A minibinder against thioredoxin

Target, thioredoxin from Tritrichomonadida: MSASNILVFKGDKEALTQQVISAGGLVVVDFHASWCPSCRKLAQSLPKIANEYPNVLFLKSDVDEAKDLAAAFSISSIPHCKFFKVGDDKQLNELGSVTGANNTQIYQKLKDFA

Starting binder, 63 residues: ESLQEYYRRVAKEGFRVGATPEEDEVLERVHEVAFKDAPRPEEAEAARRALRVVEEALERRAQ

Predicted complex (target, then binder):
């Protein structure tokens, strides 16, 4: 299953800021790695979630490939989803996060922030 | 080696060698302990023992 609003993202924090500005709404970053069983479990459910929220942009960031972004947010536990918008000042606003492959919490954050 | 570092190392090896579904389930449970706030020492020790079991199984298959 695939969704058109899920993109692979390889940029750093500055690139993320521009991506969120361009999206104009809620952006969710899924910090993951291929070796992580829980990450693979989330990857199986994410397309359905994304199709239910077509106006939200979902970015997949591999922590082994995009180490600068993971370091910028001090990511230690994966999968880890962070929820962003930009404010009037054009700065990233982290609205919340979900640790682990917890679809219930991901849906709750989407309801709160999308 | 911390529990988090050990978990990552074994999980990476499991991906490379091909962990069984049962081994992946063990790794998921270890992950829950390794990254929770203030795991009890007994939980941490049980998680390390579980990791050793998976690690040894992977080593036998990697021969």
């Amino acid at each position: 299953m695939s969704a058109s609003n899920i993109l692979v993202f390889k940029g750093d924090k500055e690139a993320l800021t521009q991506q969120v500005i361009s999206a104009g709404g809620l952006v969710v970053v899924d910090f993951h790695a291929s070796w992580c069983p829980s990450c693979r479990k989330l990857a199986q459910s994410l397309p359905k979630i994304a199709n239910e929220y077509p106006n939200v942009l979902f970015l997949k960031s591999d922590v082994d490939e995009a180490k600068d972004l993971a370091a910028a947010f001090s990511i230690s536990s994966i999968p880890h989803c962070k929820f962003f918008k930009v404010g009037d000042d054009k700065q990233l606003n982290e609205l919340g996060s979900v640790t682990g492959a917890n679809n219930t919490q991901i849906y709750q954050k989407l309801k709160d922030f999308a | 080696e911390s529990l988090q570092e050990y978990y990552r190392r074994v999980a990476k090896e499991g991906f490379r060698v091909g962990a069984t579904p049962e081994e992946d389930e063990v790794l998921e449970r270890v992950h829950e302990v390794a990254f929770k706030d203030a795991p009890r020492p007994e939980e941490a020790e049980a998680a390390r023992r579980a990791l050793r079991v998976v690690e040894e199984a992977l080593e036998r298959r990697a021969q």

The target's site comprises a loop bearing Ser34, Trp35 and Cys36, a helix bearing Pro37, Ser38, Arg40 and Lys41, a loop from Ser76 to Pro79, and nearby Thr99 and Gly100. The binder's first helix initially meets the target's Trp35, while its second runs from Pro37 toward Ser77. Every structure and binding outcome here comes from computation, not experiment.

Each mutant is built on and compared with the working design, the best so far. Replacements are always in the binder, and the residues they touch are the target's.

1. Q: Would Phe15 to Ile with Phe35 to Trp tighten or loosen the grip on the target? A: Loosen it, by prediction. In the first helix, Phe15 rests on the target's Ser34 and Trp35; in the second, Phe35 lies against Ser76 and Ser77. The mutant cannot be placed reliably. Ile may cover too little at one end, or Trp may crowd the other.

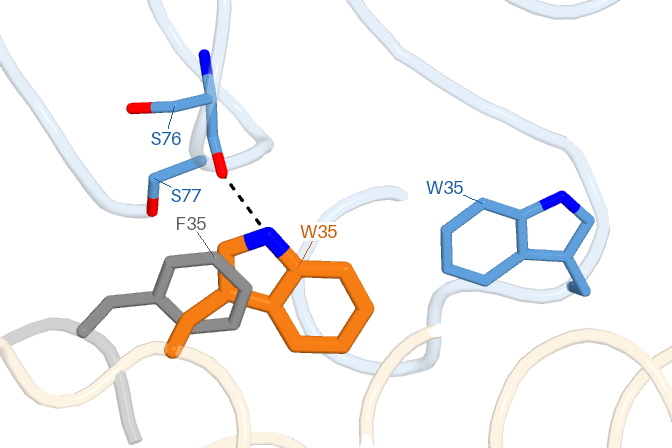
Binder Phe35 to Trp near target Trp35, Ser76 and Ser77, with the old side chain gray, the new one orange and target residues blue. Dashes in these pictures mark polar contacts in a single prediction; only those that persist from model to model count as bonds in the text.

2. Q: I'm considering a mutant with Lys12 to Arg and Phe15 to Met. Does it bind better or worse? A: Worse; predicted binding drops. Both original first-helix residues touch the target's Trp35, and no clear binding arrangement emerges without them. Arg keeps the charge, but Met gives up a flat ring, so position 15 may need an aromatic residue.

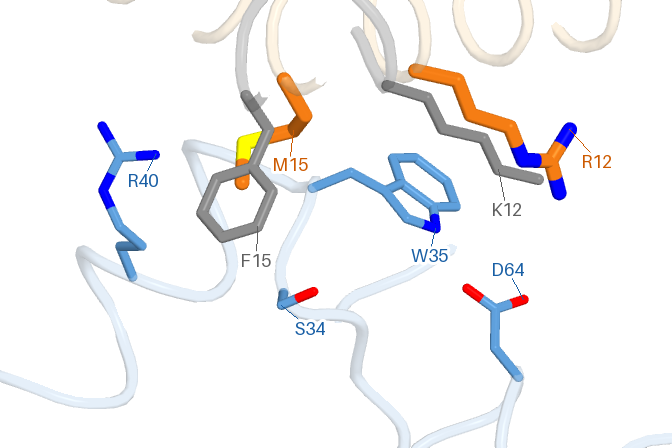
Phe15 to Met and Lys12 to Arg near target Ser34, Trp35 and Arg40.

3. Q: Give me a call on Ala11 to Asn with Lys12 to Arg: keep, cut or indifferent? A: Cut; modelled binding worsens. Ala11 and Lys12 sit side by side against the target's Trp35, and the mutant's position is uncertain. Asn may be too large or polar there, though Arg12 has now appeared in two setbacks.

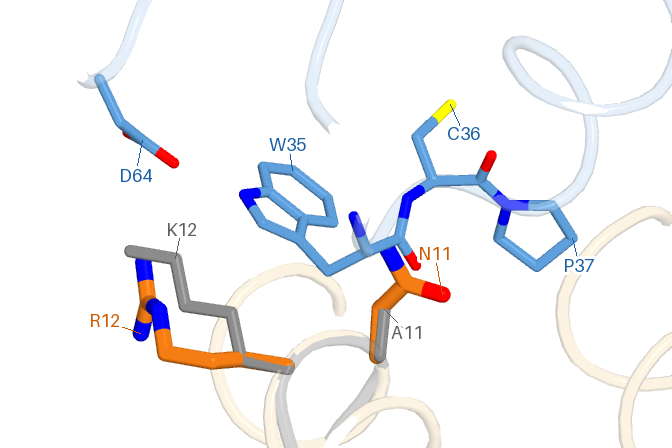
Ala11 to Asn and Lys12 to Arg, overlaid on the earlier pose near target Trp35 and Pro37.

4. Q: Is Phe15 to Trp with Glu28 to Ile an upgrade or a downgrade? A: A large predicted upgrade. Trp15 keeps the contacts with the target's Ser34 and Trp35, and its larger ring also reaches Arg40. In the second helix, Ile28 stays on Pro37 but gives up Glu's salt bridge to Lys41. Elsewhere, binder His31 gains a hydrogen bond to Ser38, and Phe35 leaves Ser76. Broader nonpolar packing plausibly outweighs the lost charge pair, although neither replacement is tested alone. Both enter the working design.

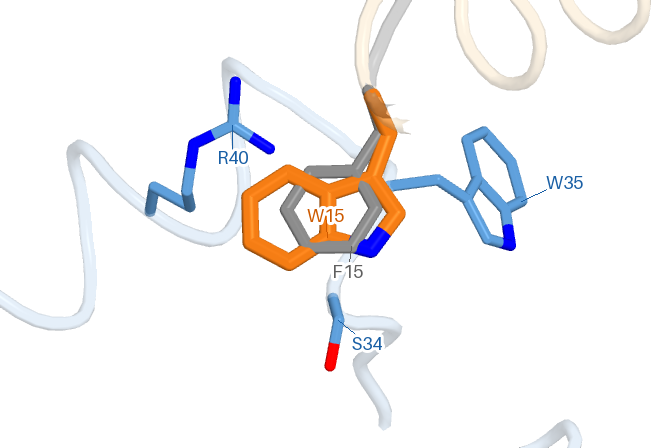
Phe15 to Trp beside target Ser34, Trp35 and Arg40.

5. Q: Would Arg8 to Gly with Phe35 to Leu tighten or loosen the grip? A: Loosen it greatly, the prediction says. Arg8, in the first helix, donates a hydrogen bond to the backbone of the target's Ser76, and Phe35 touches Ser77. The mutant finds no dependable fit. Gly removes a side chain and tends to destabilize helices, while Leu offers less surface than Phe.

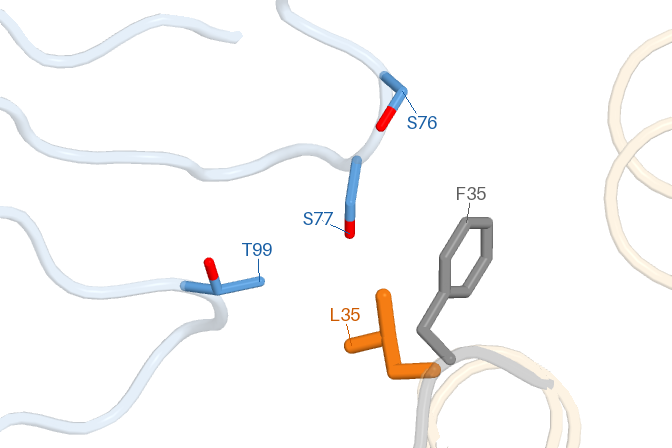
Phe35 to Leu, overlaid on the earlier pose near target Ser76, Ser77 and Thr99.

6. Q: Should I expect better or worse binding from Arg8 to Glu with His31 to Asp? A: Better; computed binding improves. Glu8 lies against the target's Trp35 instead of bonding to Ser76. In the second helix, Asp31 keeps the hydrogen bond to Ser38 but loses His's bond to the Ile78 backbone. A carboxylate is a good acceptor for a serine hydroxyl, yet the contacts alone do not explain the gain. Both replacements carry forward.

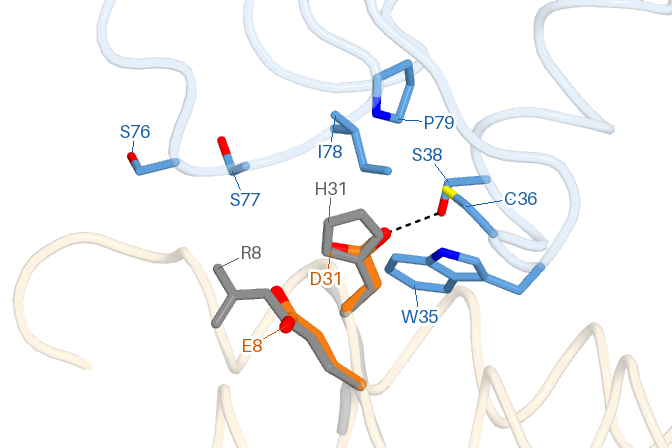
His31 to Asp and Arg8 to Glu near target Trp35, Ser38, Ser76 and Ile78.

7. Q: Keep, cut or indifferent on Glu8 to Asp with Leu27 to Glu? A: Cut; predicted binding worsens sharply. Glu8 touches the target's Trp35, and Leu27, in the second helix, covers Pro37. With no trustworthy model of the mutant complex, the likely reasons are Asp's shorter reach or a charge pressed against the nonpolar proline ring.

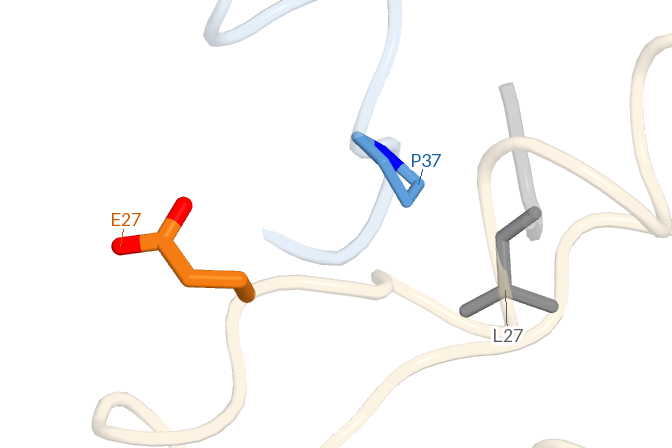
Leu27 to Glu, overlaid on the earlier pose beside target Pro37.

8. Q: Is Leu27 to Asn with Ile28 to Trp an upgrade or a downgrade? A: A steep downgrade in the modelling. Both original residues lie on the target's Pro37, with Ile28 now also touching Lys41. How the mutant would sit is unresolved. Asn makes this patch more polar, and Trp may overfill it.

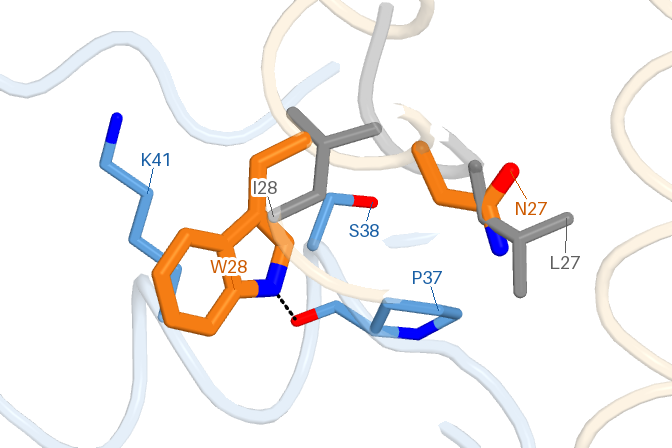
Ile28 to Trp and Leu27 to Asn near target Pro37, Ser38 and Lys41.

9. Q: What would Lys12 to Gly with Asp31 to Ile do to the grip? A: Loosen it considerably, as computed. No convincing complex appears. Gly lacks the chain that Lys12 lays on the target's Trp35, and the Ile side chain cannot make Asp31's hydrogen bond to Ser38. Either loss could be responsible.

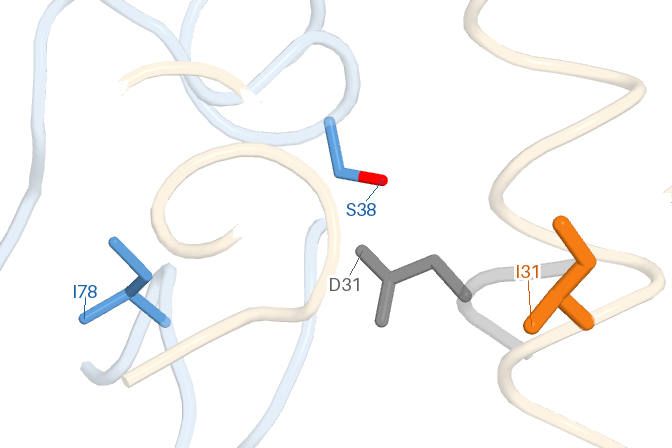
Asp31 to Ile, overlaid on the earlier pose near target Ser38 and Ile78.

10. Q: I might order Lys12 to Leu with Asp24 to Ile. Does it bind better or worse? A: Much worse; expected binding falls. Lys12 meets the target's Trp35, while Asp24, in the second helix, touches Pro37 and forms a salt bridge with Arg40. The mutant has no reliable placement. Both new residues could pack, but Ile cannot balance the arginine's charge.

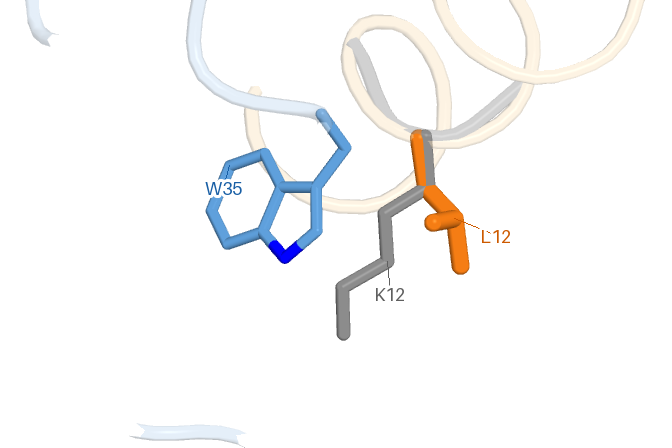
Lys12 to Leu, overlaid on the earlier pose beside target Trp35.

11. Q: What is the call on Glu8 to Met with Asp31 to Tyr? A: Cut; modelled binding is far poorer. The old residues contact the target's Trp35 and Ser38 respectively, and the new contacts cannot be established. Met removes a negative charge. Tyr can form hydrogen bonds, but its long ring may carry the hydroxyl past Ser38.

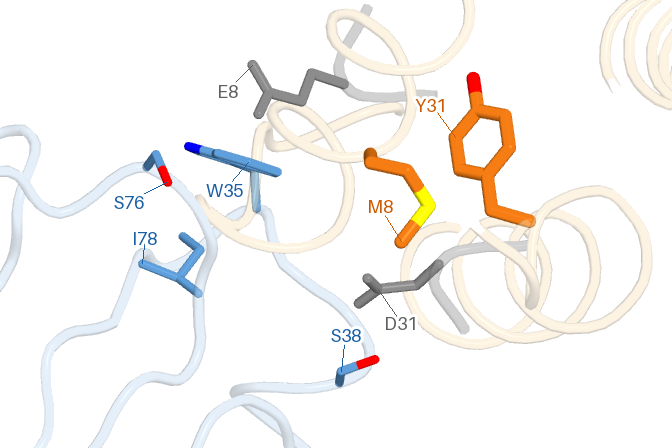
Glu8 to Met and Asp31 to Tyr, overlaid on the earlier pose near target Trp35 and Ser38.

12. Q: Is Tyr7 to His with Asp31 to Ser an upgrade or a downgrade? A: Neither; a predicted sideways move. Tyr7, in the first helix, only grazes the target's Trp35 and Pro37, and His7 makes no lasting contact. Ser31 preserves the bond to Ser38, suggesting that a small polar residue can serve without a charge. Binder Gln4 also gains a hydrogen bond to the Ser76 backbone, and Phe35 reaches Thr99, which may offset losses. The working design keeps Tyr7 and Asp31.

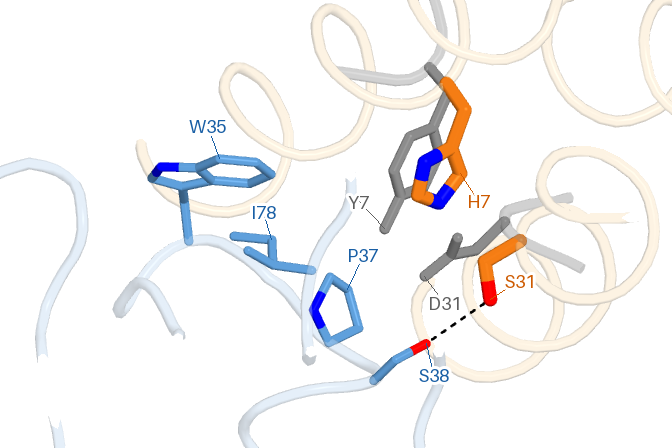
Asp31 to Ser and Tyr7 to His near target Trp35, Pro37 and Ser38.

13. Q: Would Trp15 to Arg with Asp24 to Ala tighten or loosen the grip? A: Loosen it markedly, by prediction. Both original residues engage the target's Arg40, Trp15 by packing and Asp24 by charge. The mutant does not settle convincingly on the site, perhaps because it removes the acid and brings a repelling positive charge close by.

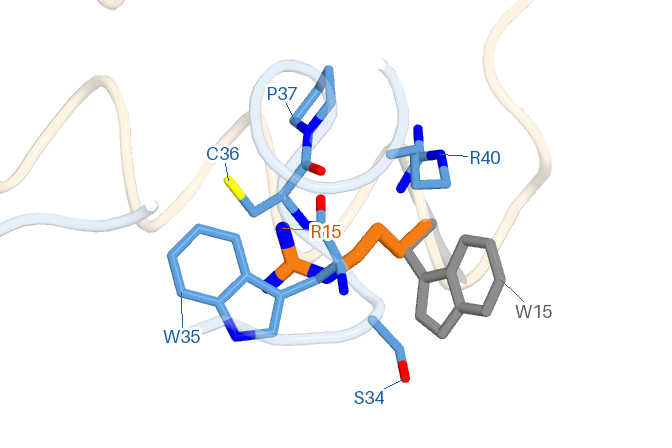
Trp15 to Arg, overlaid on the earlier pose near target Ser34, Trp35 and Arg40.

14. Q: Does a mutant with Glu8 to Ile and Ile28 to Phe bind better or worse? A: Far worse; computed binding drops. Glu8 meets the target's Trp35, and Ile28 meets Pro37 and Lys41. The new arrangement is uncertain. As with Trp earlier, a ring may be too bulky at 28, though branched, uncharged Ile8 could also be at fault.

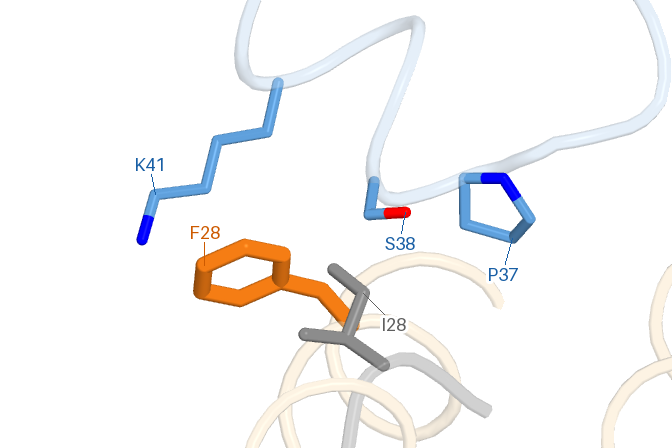
Ile28 to Phe near target Pro37, Ser38 and Lys41.

15. Q: Keep, cut or indifferent on Tyr7 to Trp with Phe35 to Met? A: Keep; predicted binding improves. Trp7 turns a glancing touch into packing against the target's Trp35. Met35 trades Phe's contact with Ser77 for Ile78, Thr99 and Gly100. Its flexible, unbranched chain may reach a surface that Phe, Trp and Leu fit less well. The pair joins the working design and shares the credit.

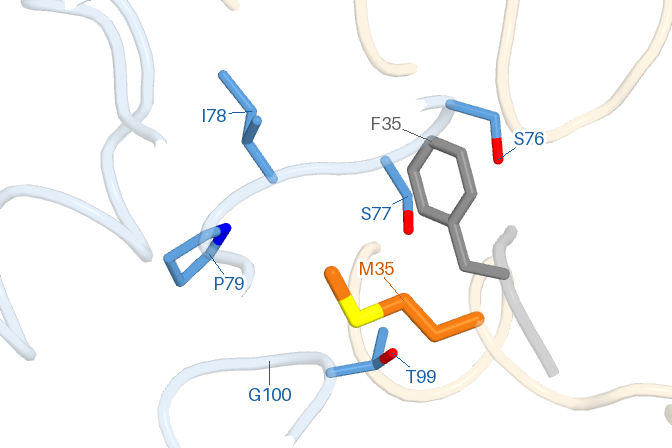
Phe35 to Met near target Ser77, Ile78, Thr99 and Gly100.

16. Q: Is Asp24 to Leu with Glu32 to Lys an upgrade or a downgrade? A: A large computed downgrade. Asp24 pairs with the target's Arg40, while Glu32, in the second helix, only brushes Lys41. The mutant's placement is doubtful. Removing two acids and adding a base probably suits this positively charged stretch poorly.

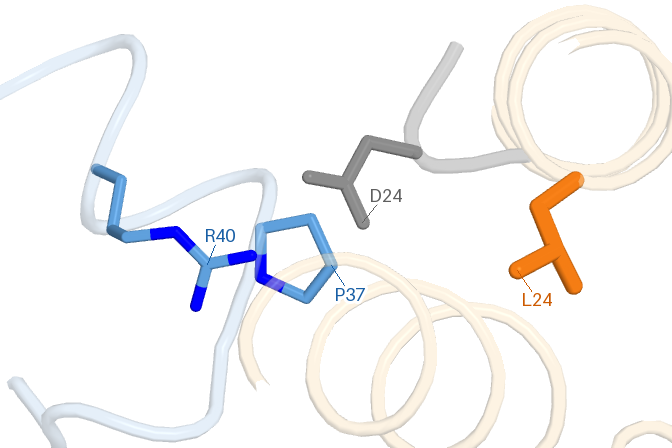
Asp24 to Leu, overlaid on the earlier pose near target Pro37 and Arg40.

17. Q: Would Glu8 to Arg with Met35 to Phe tighten or loosen the grip? A: Loosen it substantially, in the model. Both starting residues return. Arg8 regains its bond to the target's Ser76 backbone in place of packing on Trp35, and Phe35 goes back to Ser77, leaving Ile78, Thr99 and Gly100. The packing appears to be worth more than the restored bond, though the two effects cannot be separated.

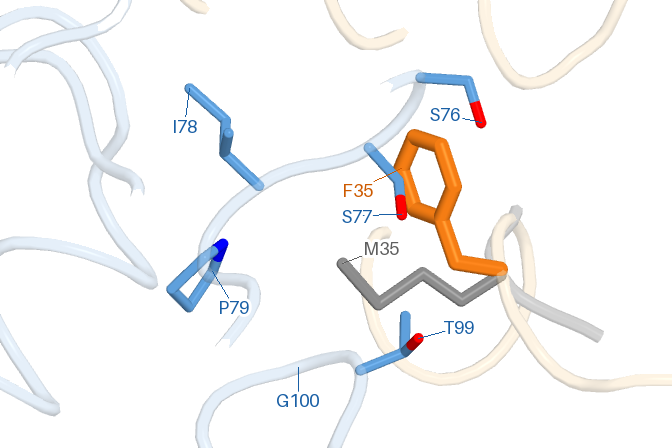
Met35 to Phe near target Ser77, Ile78, Thr99 and Gly100.

18. Q: Should I expect better or worse binding from Asp24 to Glu with Ile28 to Ala? A: Much worse, by prediction, with no well-defined complex. Glu keeps the charge that pairs with the target's Arg40, but its extra length may spoil the geometry. Ala offers little of Ile's cover over Pro37 and Lys41.

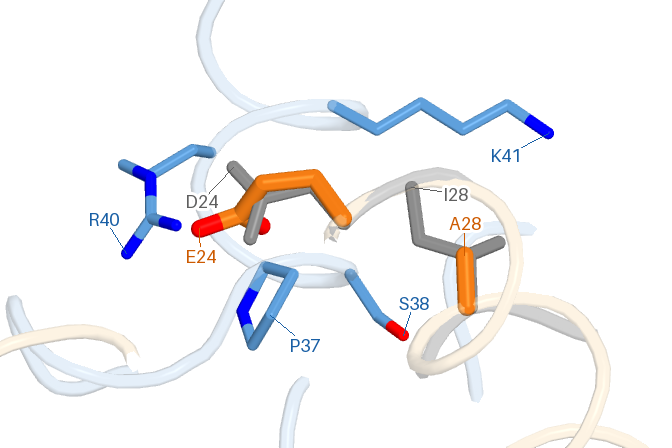
Asp24 to Glu and Ile28 to Ala, overlaid on the earlier pose near target Pro37, Arg40 and Lys41.

19. Q: What is the call on Glu8 to Trp with Asp24 to Tyr? A: Cut; expected binding worsens greatly. Large rings replace the acids that meet the target's Trp35 and Arg40, and no credible fit results. Crowding or loss of the salt bridge could account for it.

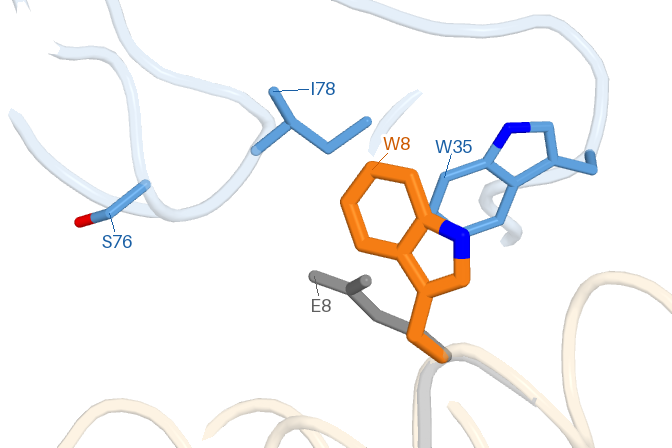
Glu8 to Trp, overlaid on the earlier pose near target Trp35, Ser76 and Ile78.

The best design is mutant 15, which carries Trp7, Glu8, Trp15, Ile28, Asp31 and Met35. Its interface is modelled with confidence, and it is predicted to bind far better than the starting binder.

Final sequence: ESLQEYWERVAKEGWRVGATPEEDEVLIRVDEVAMKDAPRPEEAEAARRALRVVEEALERRAQ

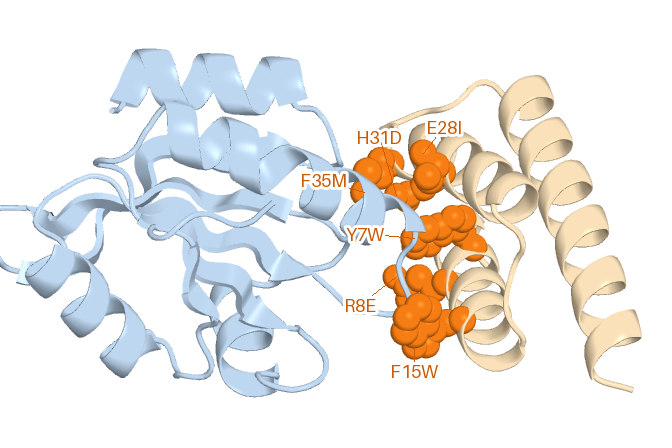
The final complex, with the target pale blue, the binder pale orange and side chains that differ from the start as orange spheres.

Because replacements come in pairs, preferences at single positions are inferences. The predictions favor surrounding the target's Trp35 with the binder's first helix: large aromatics at 7 and 15, Glu at 8, small Ala at 11 and Lys at 12, with Trp15 extending to Arg40. On the second helix, they favor Asp24 paired with Arg40, medium-sized aliphatic residues at 27 and 28 over Pro37, a small hydrogen-bonding residue such as Asp or Ser at 31 for Ser38, and flexible Met35 against Ile78, Thr99 and Gly100.

They disfavor losing the ring at 15, any tested substitute for Asp24, polar residues at 27, rings or Ala at 28, bulky hydrophobic residues at 31 and glycine in the first helix. The salt bridge to the target's Lys41 and the hydrogen bonds to its Ser76 and Ile78 backbone appear dispensable.